# Point mutations in a minibinder against the ribonuclease P protein component

The starting design is a helical minibinder of 70 residues that cannot be placed reliably on its target, the ribonuclease P protein component from Bacillota. All structures and mutational effects described here come from computation, and none has been measured in the laboratory.

Target sequence: MKKEYRVKKSQEFAEIMNYKKFYTCPSFAIYVKPRKEDHARVGISVGKKMGKAVVRNKIKRQVRMMVQDIYSFEEKFDTIILVRVKYHEENYINNKKLLERLVKKVKI

Starting binder sequence: DPSIIVLEDLTPFALMDARQELPGASIDTIVDAAADEMVDAVDDISGDDSKRRRYHRIAKRFARRFLRSQ

Folding the sequences together gives this model.
């Protein structure tokens, strides 16, 4: 995922999350805000509850791959993705379907 | 402080997760677990865990406030 499509700084996570528009499914929560740039940006957080650093980095890589398949980055909103513990209970394909359905619910 | 904003906004989801994982646990146990999850996310986002104890106290206050508002 290109650097221009990433939300990485804490301030930007806070700005998007403080818009307080969110959607949930078993494996994910997403916060959305009308985009800041002329393209969509996505940030991903995997908390320590999800496992050790190696496991968390693997999950971040998997979710980045899902985002690359789901997003065209022409969407009108920025997104913060929070990965929930139930992520471990689903395989990659099912988690990707859950994330895609969640993103498609967004109305901005 | 952007981390504090993130803690507050995480509160509903962290409490939902804690309740699902700790059915029947006391309010104090659920609050502590939710605060751990909230701070885990903030530490990940910031790349820094040096303020973990301070943020954990703040996170517990957000969690208790949220429970009272229901």
């Amino acid at each position: 995922m290109k650097k221009e499509y990433r939300v990485k700084k804490s301030q930007e996570f806070a700005e998007i999350m403080n818009y307080k528009k969110f959607y949930t499914c078993p494996s994910f929560a997403i916060y959305v805000k009308p985009r800041k740039e002329d393209h969509a940006r996505v940030g991903i957080s995997v908390g320590k509850k999800m496992g050790k650093a190696v496991v968390r980095n693997k999950i971040k890589r998997q979710v980045r791959m899902m985002v690359q398949d789901i997003y065209s980055f022409e969407e009108k909103f920025d997104t913060i993705i929070l990965v929930r513990v139930k992520y471990h209970e689903e395989n990659y394909i099912n988690n990707k379907k859950l994330l895609e359905r969640l993103v498609k619910k967004v109305k901005i | 402080d952007p981390s504090i904003i993130v803690l507050e906004d995480l509160t509903p989801f962290a409490l939902m997760d804690a309740r699902q994982e700790l059915p029947g646990a006391s309010i104090d146990t659920i609050v502590d677990a939710a605060a751990d999850e909230m701070v885990d996310a903030v530490d990940d986002i910031s790349g820094d865990d040096s303020k973990r104890r301070r943020y954990h106290r703040i996170a517990k206050r957000f969690a208790r406030r949220f429970l009272r508002s229901q």

Each variant makes one mutation in the binder and is compared with the baseline, the best design up to that point.

(1) L10W, in helix 1, is predicted to be damaging. Neither the leucine design nor the bulkier tryptophan variant has a reliable position on the target, so contacts cannot explain the loss. L10 stays.

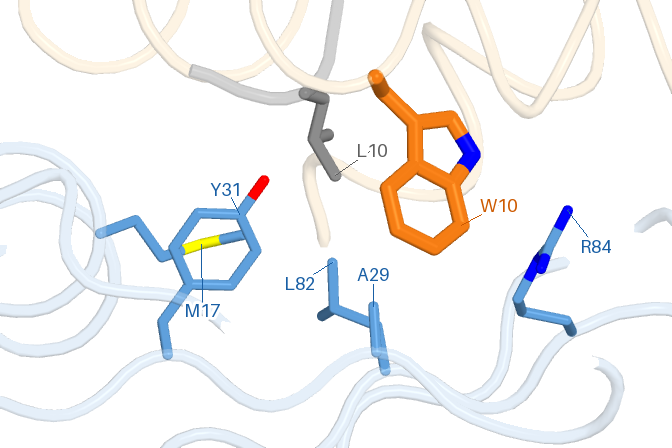
L10W near target M17, A29, Y31, L82 and R84, with the old side chain in gray, the new one in orange and target residues in blue. Only one of the repeated predictions is pictured each time, with dashes for its possible hydrogen bonds; the discussion ignores those that don't recur across predictions.

(2) R52L is expected to hurt. It replaces a positive charge in helix 3 with a hydrophobic side chain, but the binder's placement remains uncertain and the cause is unclear. R52 is retained.

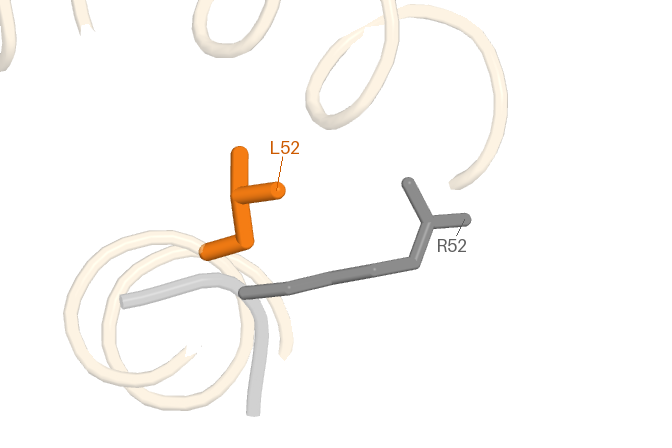
R52L, with the old binder laid onto the new pose and no target residue close enough to draw.

(3) With I45M, the modelled interaction gets weaker. A flexible methionine replaces a branched side chain in helix 2, again without a dependable complex to interpret. The mutation is dropped.

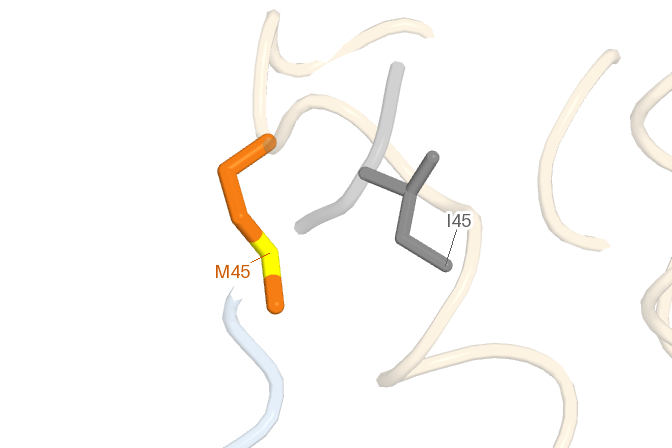
I45M, with the old binder superimposed on the new pose and no target residue within drawing range.

(4) I5V is predicted to be tolerated, with no real change. Removing one carbon from this helix 1 side chain leaves the binding mode unresolved, and the starting design remains the baseline.

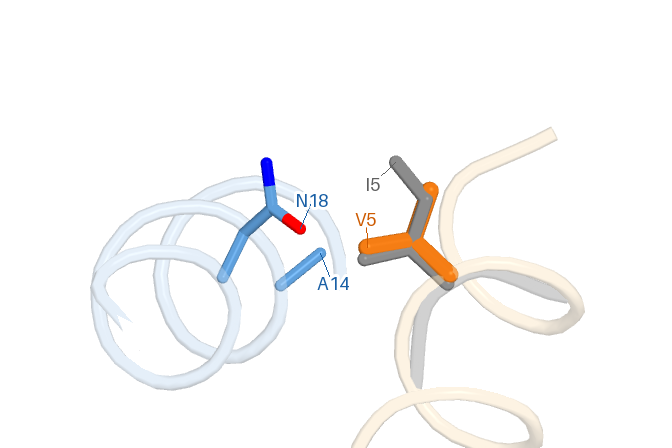
I5V beside target A14 and N18.

(5) A41I gives a large predicted gain. The binder now takes up a well-defined position, with the new isoleucine in helix 2 resting against target L82. The larger hydrophobic side chain probably fills space that alanine leaves open and helps seat the helix on the target's strands. A41I enters the baseline.

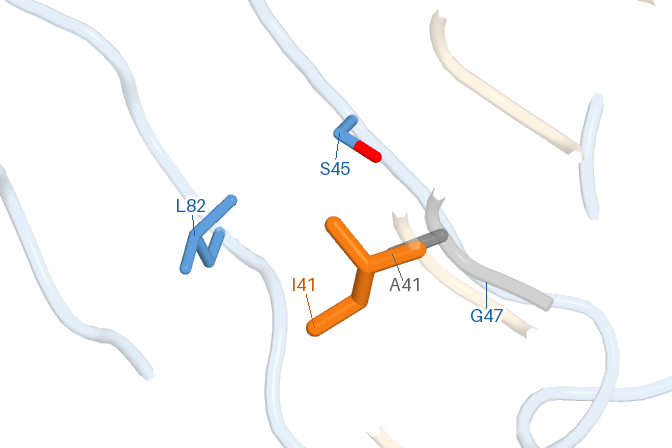
A41I with target S45, G47 and L82.

(6) D17P is predicted to be severely damaging. The aspartate in helix 1 forms salt bridges with target K49 and R84, whereas proline only grazes R84. Binder M16 also loses its contact with target T24, and binder Q20 its hydrogen bond to target R84. Proline lacks the backbone hydrogen that a helix needs, so local distortion may explain these wider losses. D17 stays.

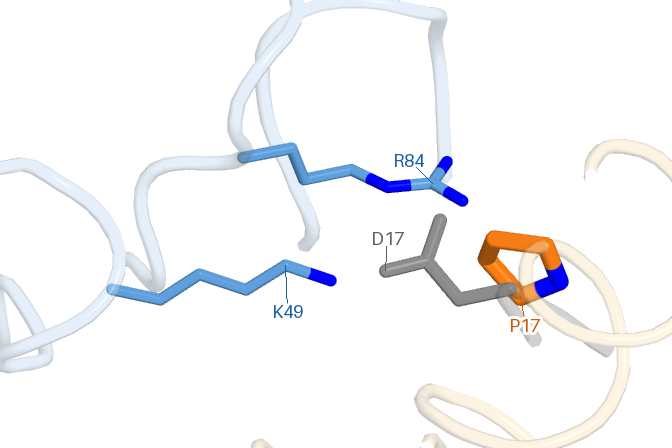
D17P with target K49 and R84.

(7) F13L is expected to help. The phenylalanine in helix 1 lies against target F22, T24, A29, L82 and R84, while leucine keeps only A29. Binder M16 also parts from target T24, and binder D17 loses its salt bridge to target K49. The contacts do not explain the gain, although the ring may be a crowded fit. F13L is carried forward.

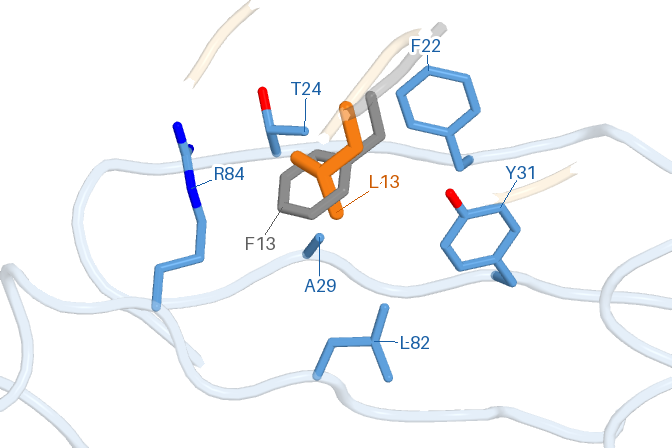
F13L among target F22, T24, A29, Y31, L82 and R84.

(8) D44P makes the modelled interaction much weaker. This helix 2 aspartate hydrogen-bonds to target S45 and the backbone of V46, sits against V46, and forms a salt bridge with K60. With proline, the binder no longer has a reliable placement. Loss of the polar network and disruption of the helix are both plausible causes, and this variant cannot separate them. D44 is kept.

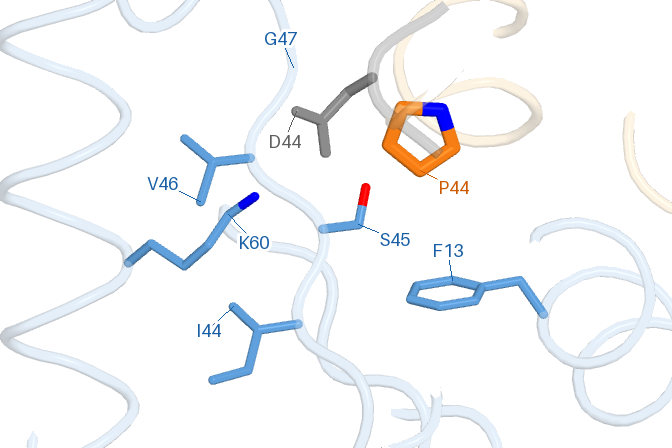
D44P with target F13, I44, S45, V46, G47 and K60.

(9) Q20E is predicted to be advantageous. The glutamine in helix 1 makes only marginal contact with target R84, whereas glutamate forms a salt bridge with it. The two side chains are similar in size, so the added negative charge is the likely source of the gain. Q20E joins the baseline.

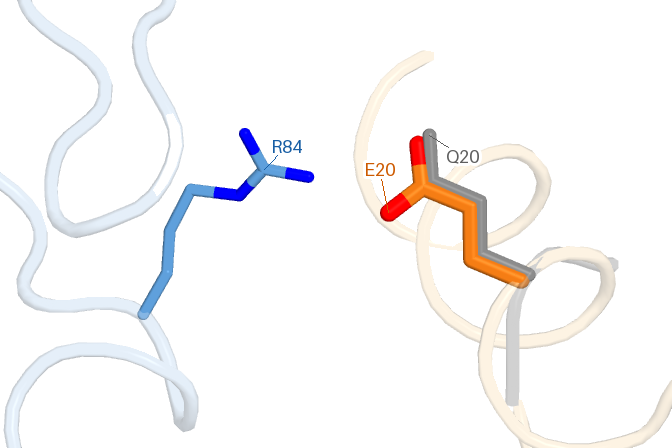
Q20E beside target R84.

(10) D49Y brings a predicted loss. The aspartate, in a binder loop, pairs with the charge of target K48, while tyrosine simply lies against that lysine. Binder D40 also loses its hydrogen bond to the backbone of target K49, which suggests that the bulky ring disturbs the neighboring fit. The baseline is unchanged.

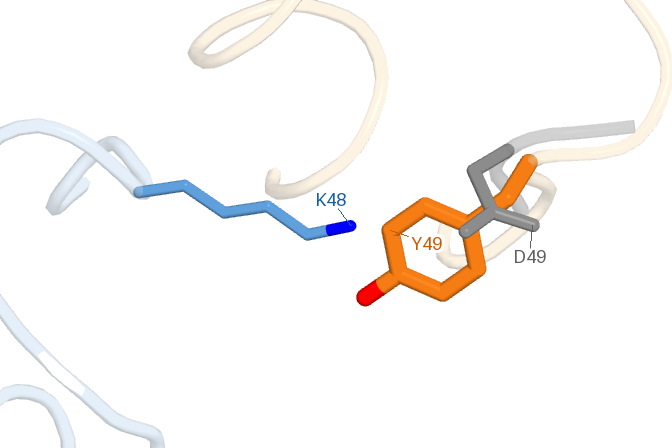
D49Y beside target K48.

(11) I45H is expected to hurt badly. In the baseline, this helix 2 isoleucine nestles against target S10, F13 and S45, but the histidine variant cannot be positioned with confidence. A polar ring probably suits this patch poorly. Methionine also fares worse in variant 3, though in an unresolved complex, so the branched shape may matter along with hydrophobicity. I45 stays.

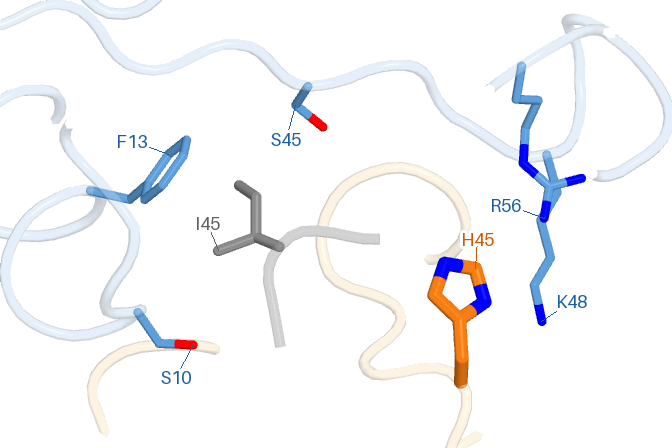
I45H, with the variant laid onto the earlier design's pose near target S10, F13, S45, K48 and R56.

(12) The modelled interaction weakens with M16R. Methionine in helix 1, which again touches target T24 in the current baseline, gives way to an arginine that hydrogen-bonds to it. Elsewhere, binder E37 loses a salt bridge with target K49. The new bond apparently does not compensate, perhaps because a positive charge is unwelcome on this basic surface. M16 is retained.

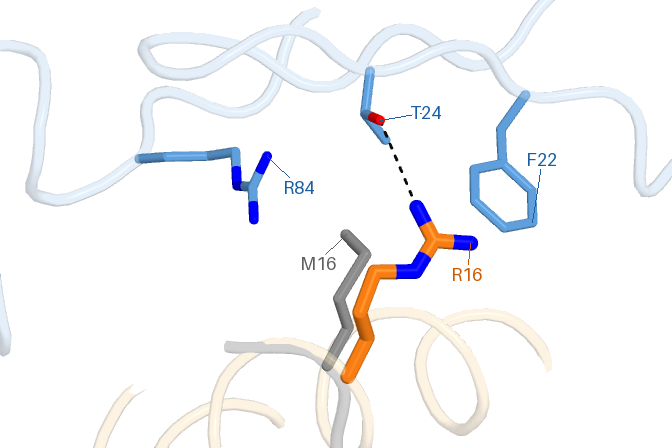
M16R with target F22, T24 and R84.

(13) D40E produces a large predicted loss. The aspartate in helix 2 fits against target G47 and K48 and hydrogen-bonds to the backbone of K49. Glutamate keeps that bond but shifts its packing to K48 and K49, while the backbone of binder I45 gains a hydrogen bond to target S10. These changes hardly account for the size of the loss, though the longer side chain may fit poorly against the target loop. D40 stays.

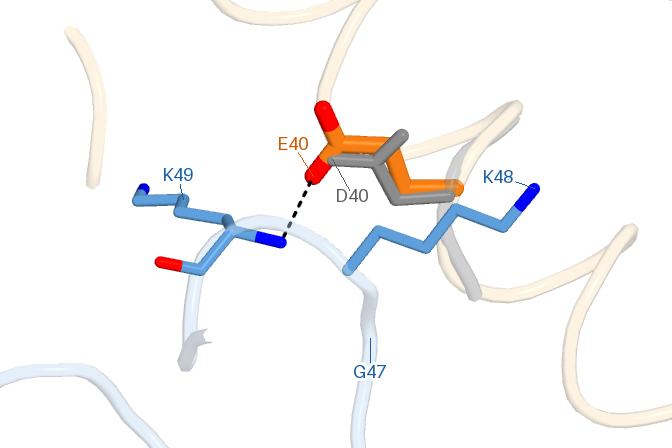
D40E with target G47, K48 and K49.

(14) S46G is predicted to be damaging. Serine and glycine alike only brush target S10 from helix 2, and the differences lie elsewhere. Binder L13, D17 and E21 gain contacts with target L82, K49 and V85, respectively. Binder P2 loses target S10, and binder D40 loses both its packing against target G47 and its bond to the K49 backbone. Glycine may loosen the helix and let the binder shift. The mutation is not kept.

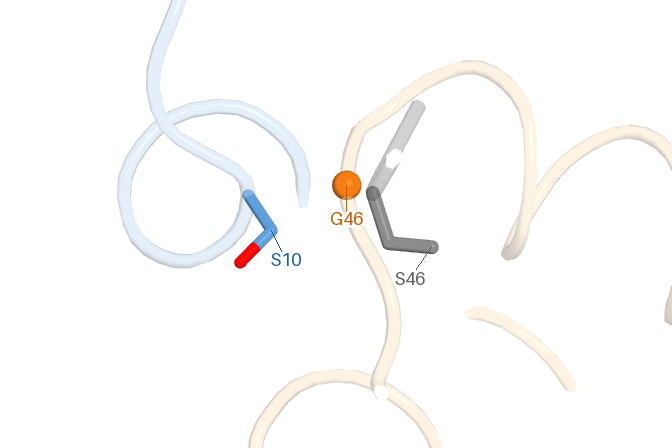
S46G beside target S10.

(15) With D9A, the modelled interaction gets stronger. The aspartate in helix 1 touches target M17 and N18, hydrogen-bonds to the N18 backbone and pairs with K20. Alanine keeps the M17 contact, and the hydrogen bond from this position's backbone to target Y31 persists. Binder E8 takes over the salt bridge to target K20, and binder L13 gains contact with target F22. A small, helix-favoring side chain may let the helix settle better while its neighbor supplies the charge. D9A is carried forward.

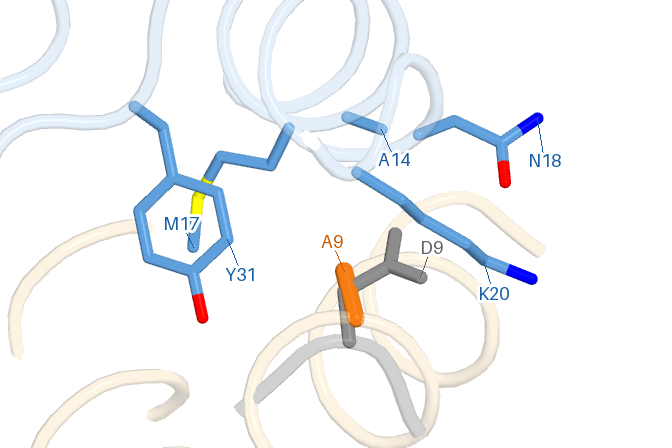
D9A among target A14, M17, N18, K20 and Y31.

(16) D17Q is predicted to be neutral. A hydrogen bond replaces the salt bridge from helix 1 to target R84, possibly at little cost because binder E20 also offers that arginine a negative charge. This fits the idea that proline's effect in variant 6 involves the backbone. The baseline keeps D17.

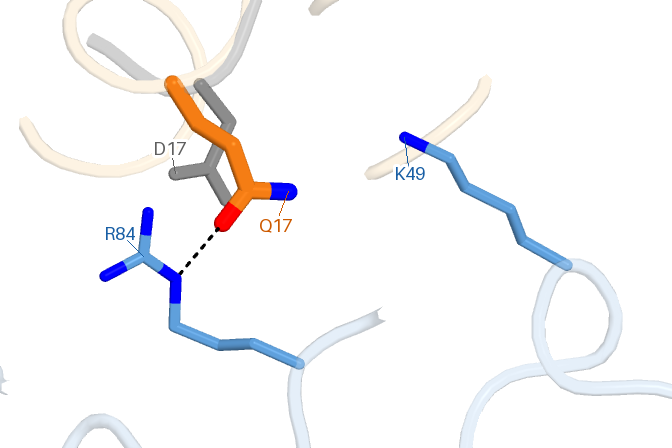
D17Q with target K49 and R84.

(17) E21W leaves the modelled interaction about the same. The glutamate in helix 1 forms a salt bridge with target K49, and tryptophan lies against the lysine instead. Packing may roughly offset the lost charge pair. E21 stays.

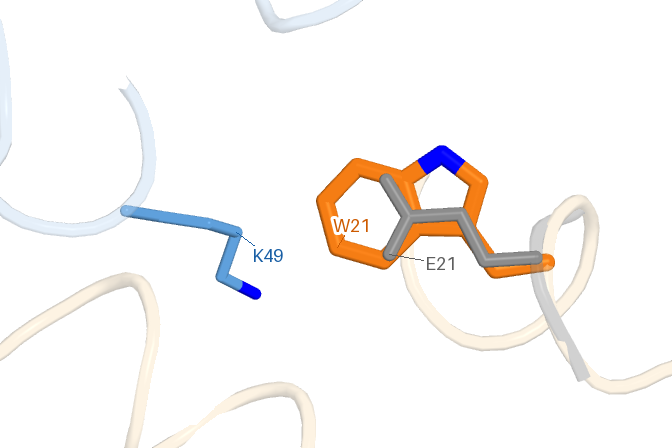
E21W beside target K49.

(18) D49S is predicted to be tolerated, with no clear gain or loss. Serine gives up the loop's salt bridge to target K48 and scarcely reaches that residue. The bridge therefore seems dispensable, making bulk the likelier problem with tyrosine in variant 10. D49 is retained.

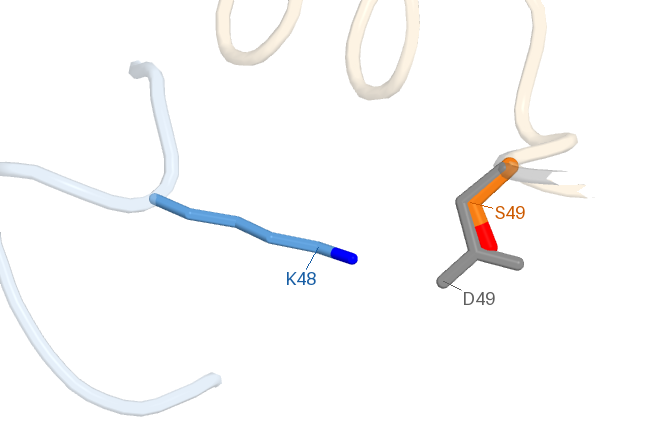
D49S beside target K48.

The best design in the series is D9A+F13L+Q20E+A41I. Its modelled interaction is much stronger than that of the starting design, and its interface is predicted with confidence.

Final binder sequence: DPSIIVLEALTPLALMDAREELPGASIDTIVDAAADEMVDIVDDISGDDSKRRRYHRIAKRFARRFLRSQ

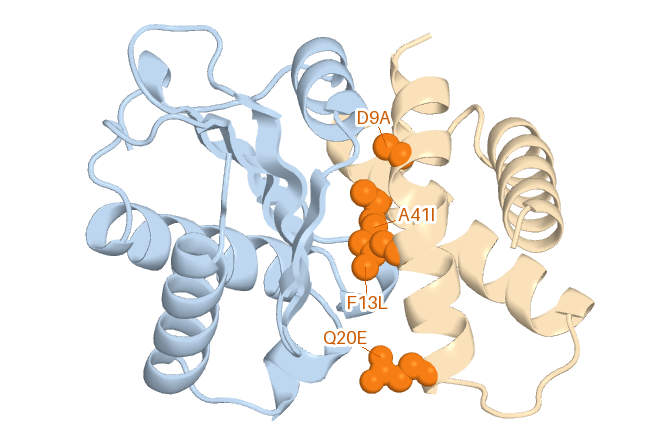
The final complex, with the target in pale blue, the binder in pale orange and the side chains that differ from the start as orange spheres.

The predictions favor a binder that meets this target with two helices, combining well-fitted aliphatic side chains with acidic groups directed at basic residues. On binder helix 2, they favor isoleucine at position 41 against target L82, isoleucine at 45 against target S10, F13 and S45, and aspartate at 44 to engage target S45, V46 and K60. At binder position 40, aspartate is strongly preferred to the longer glutamate.

On binder helix 1, the predictions favor alanine at position 9 against target M17, leucine over phenylalanine at 13 against target F22 and A29, methionine over arginine at 16 against target T24, and glutamate at 20 to pair with target R84. Binder P2, I5, V6 and L10 extend the packing along the target helix that carries S10 to N18. Not every salt bridge appears necessary, since glutamine at binder position 17, tryptophan at 21 and serine at 49 are each tolerated singly.

The binder changes that the predictions argue against most strongly are proline at helical positions 17 and 44, histidine at 45 and glutamate at 40. Glycine at 46 and tyrosine at 49 are also disfavored, as are tryptophan at 10, methionine at 45 and leucine at 52, although these last three are assessed only in designs without a reliable placement.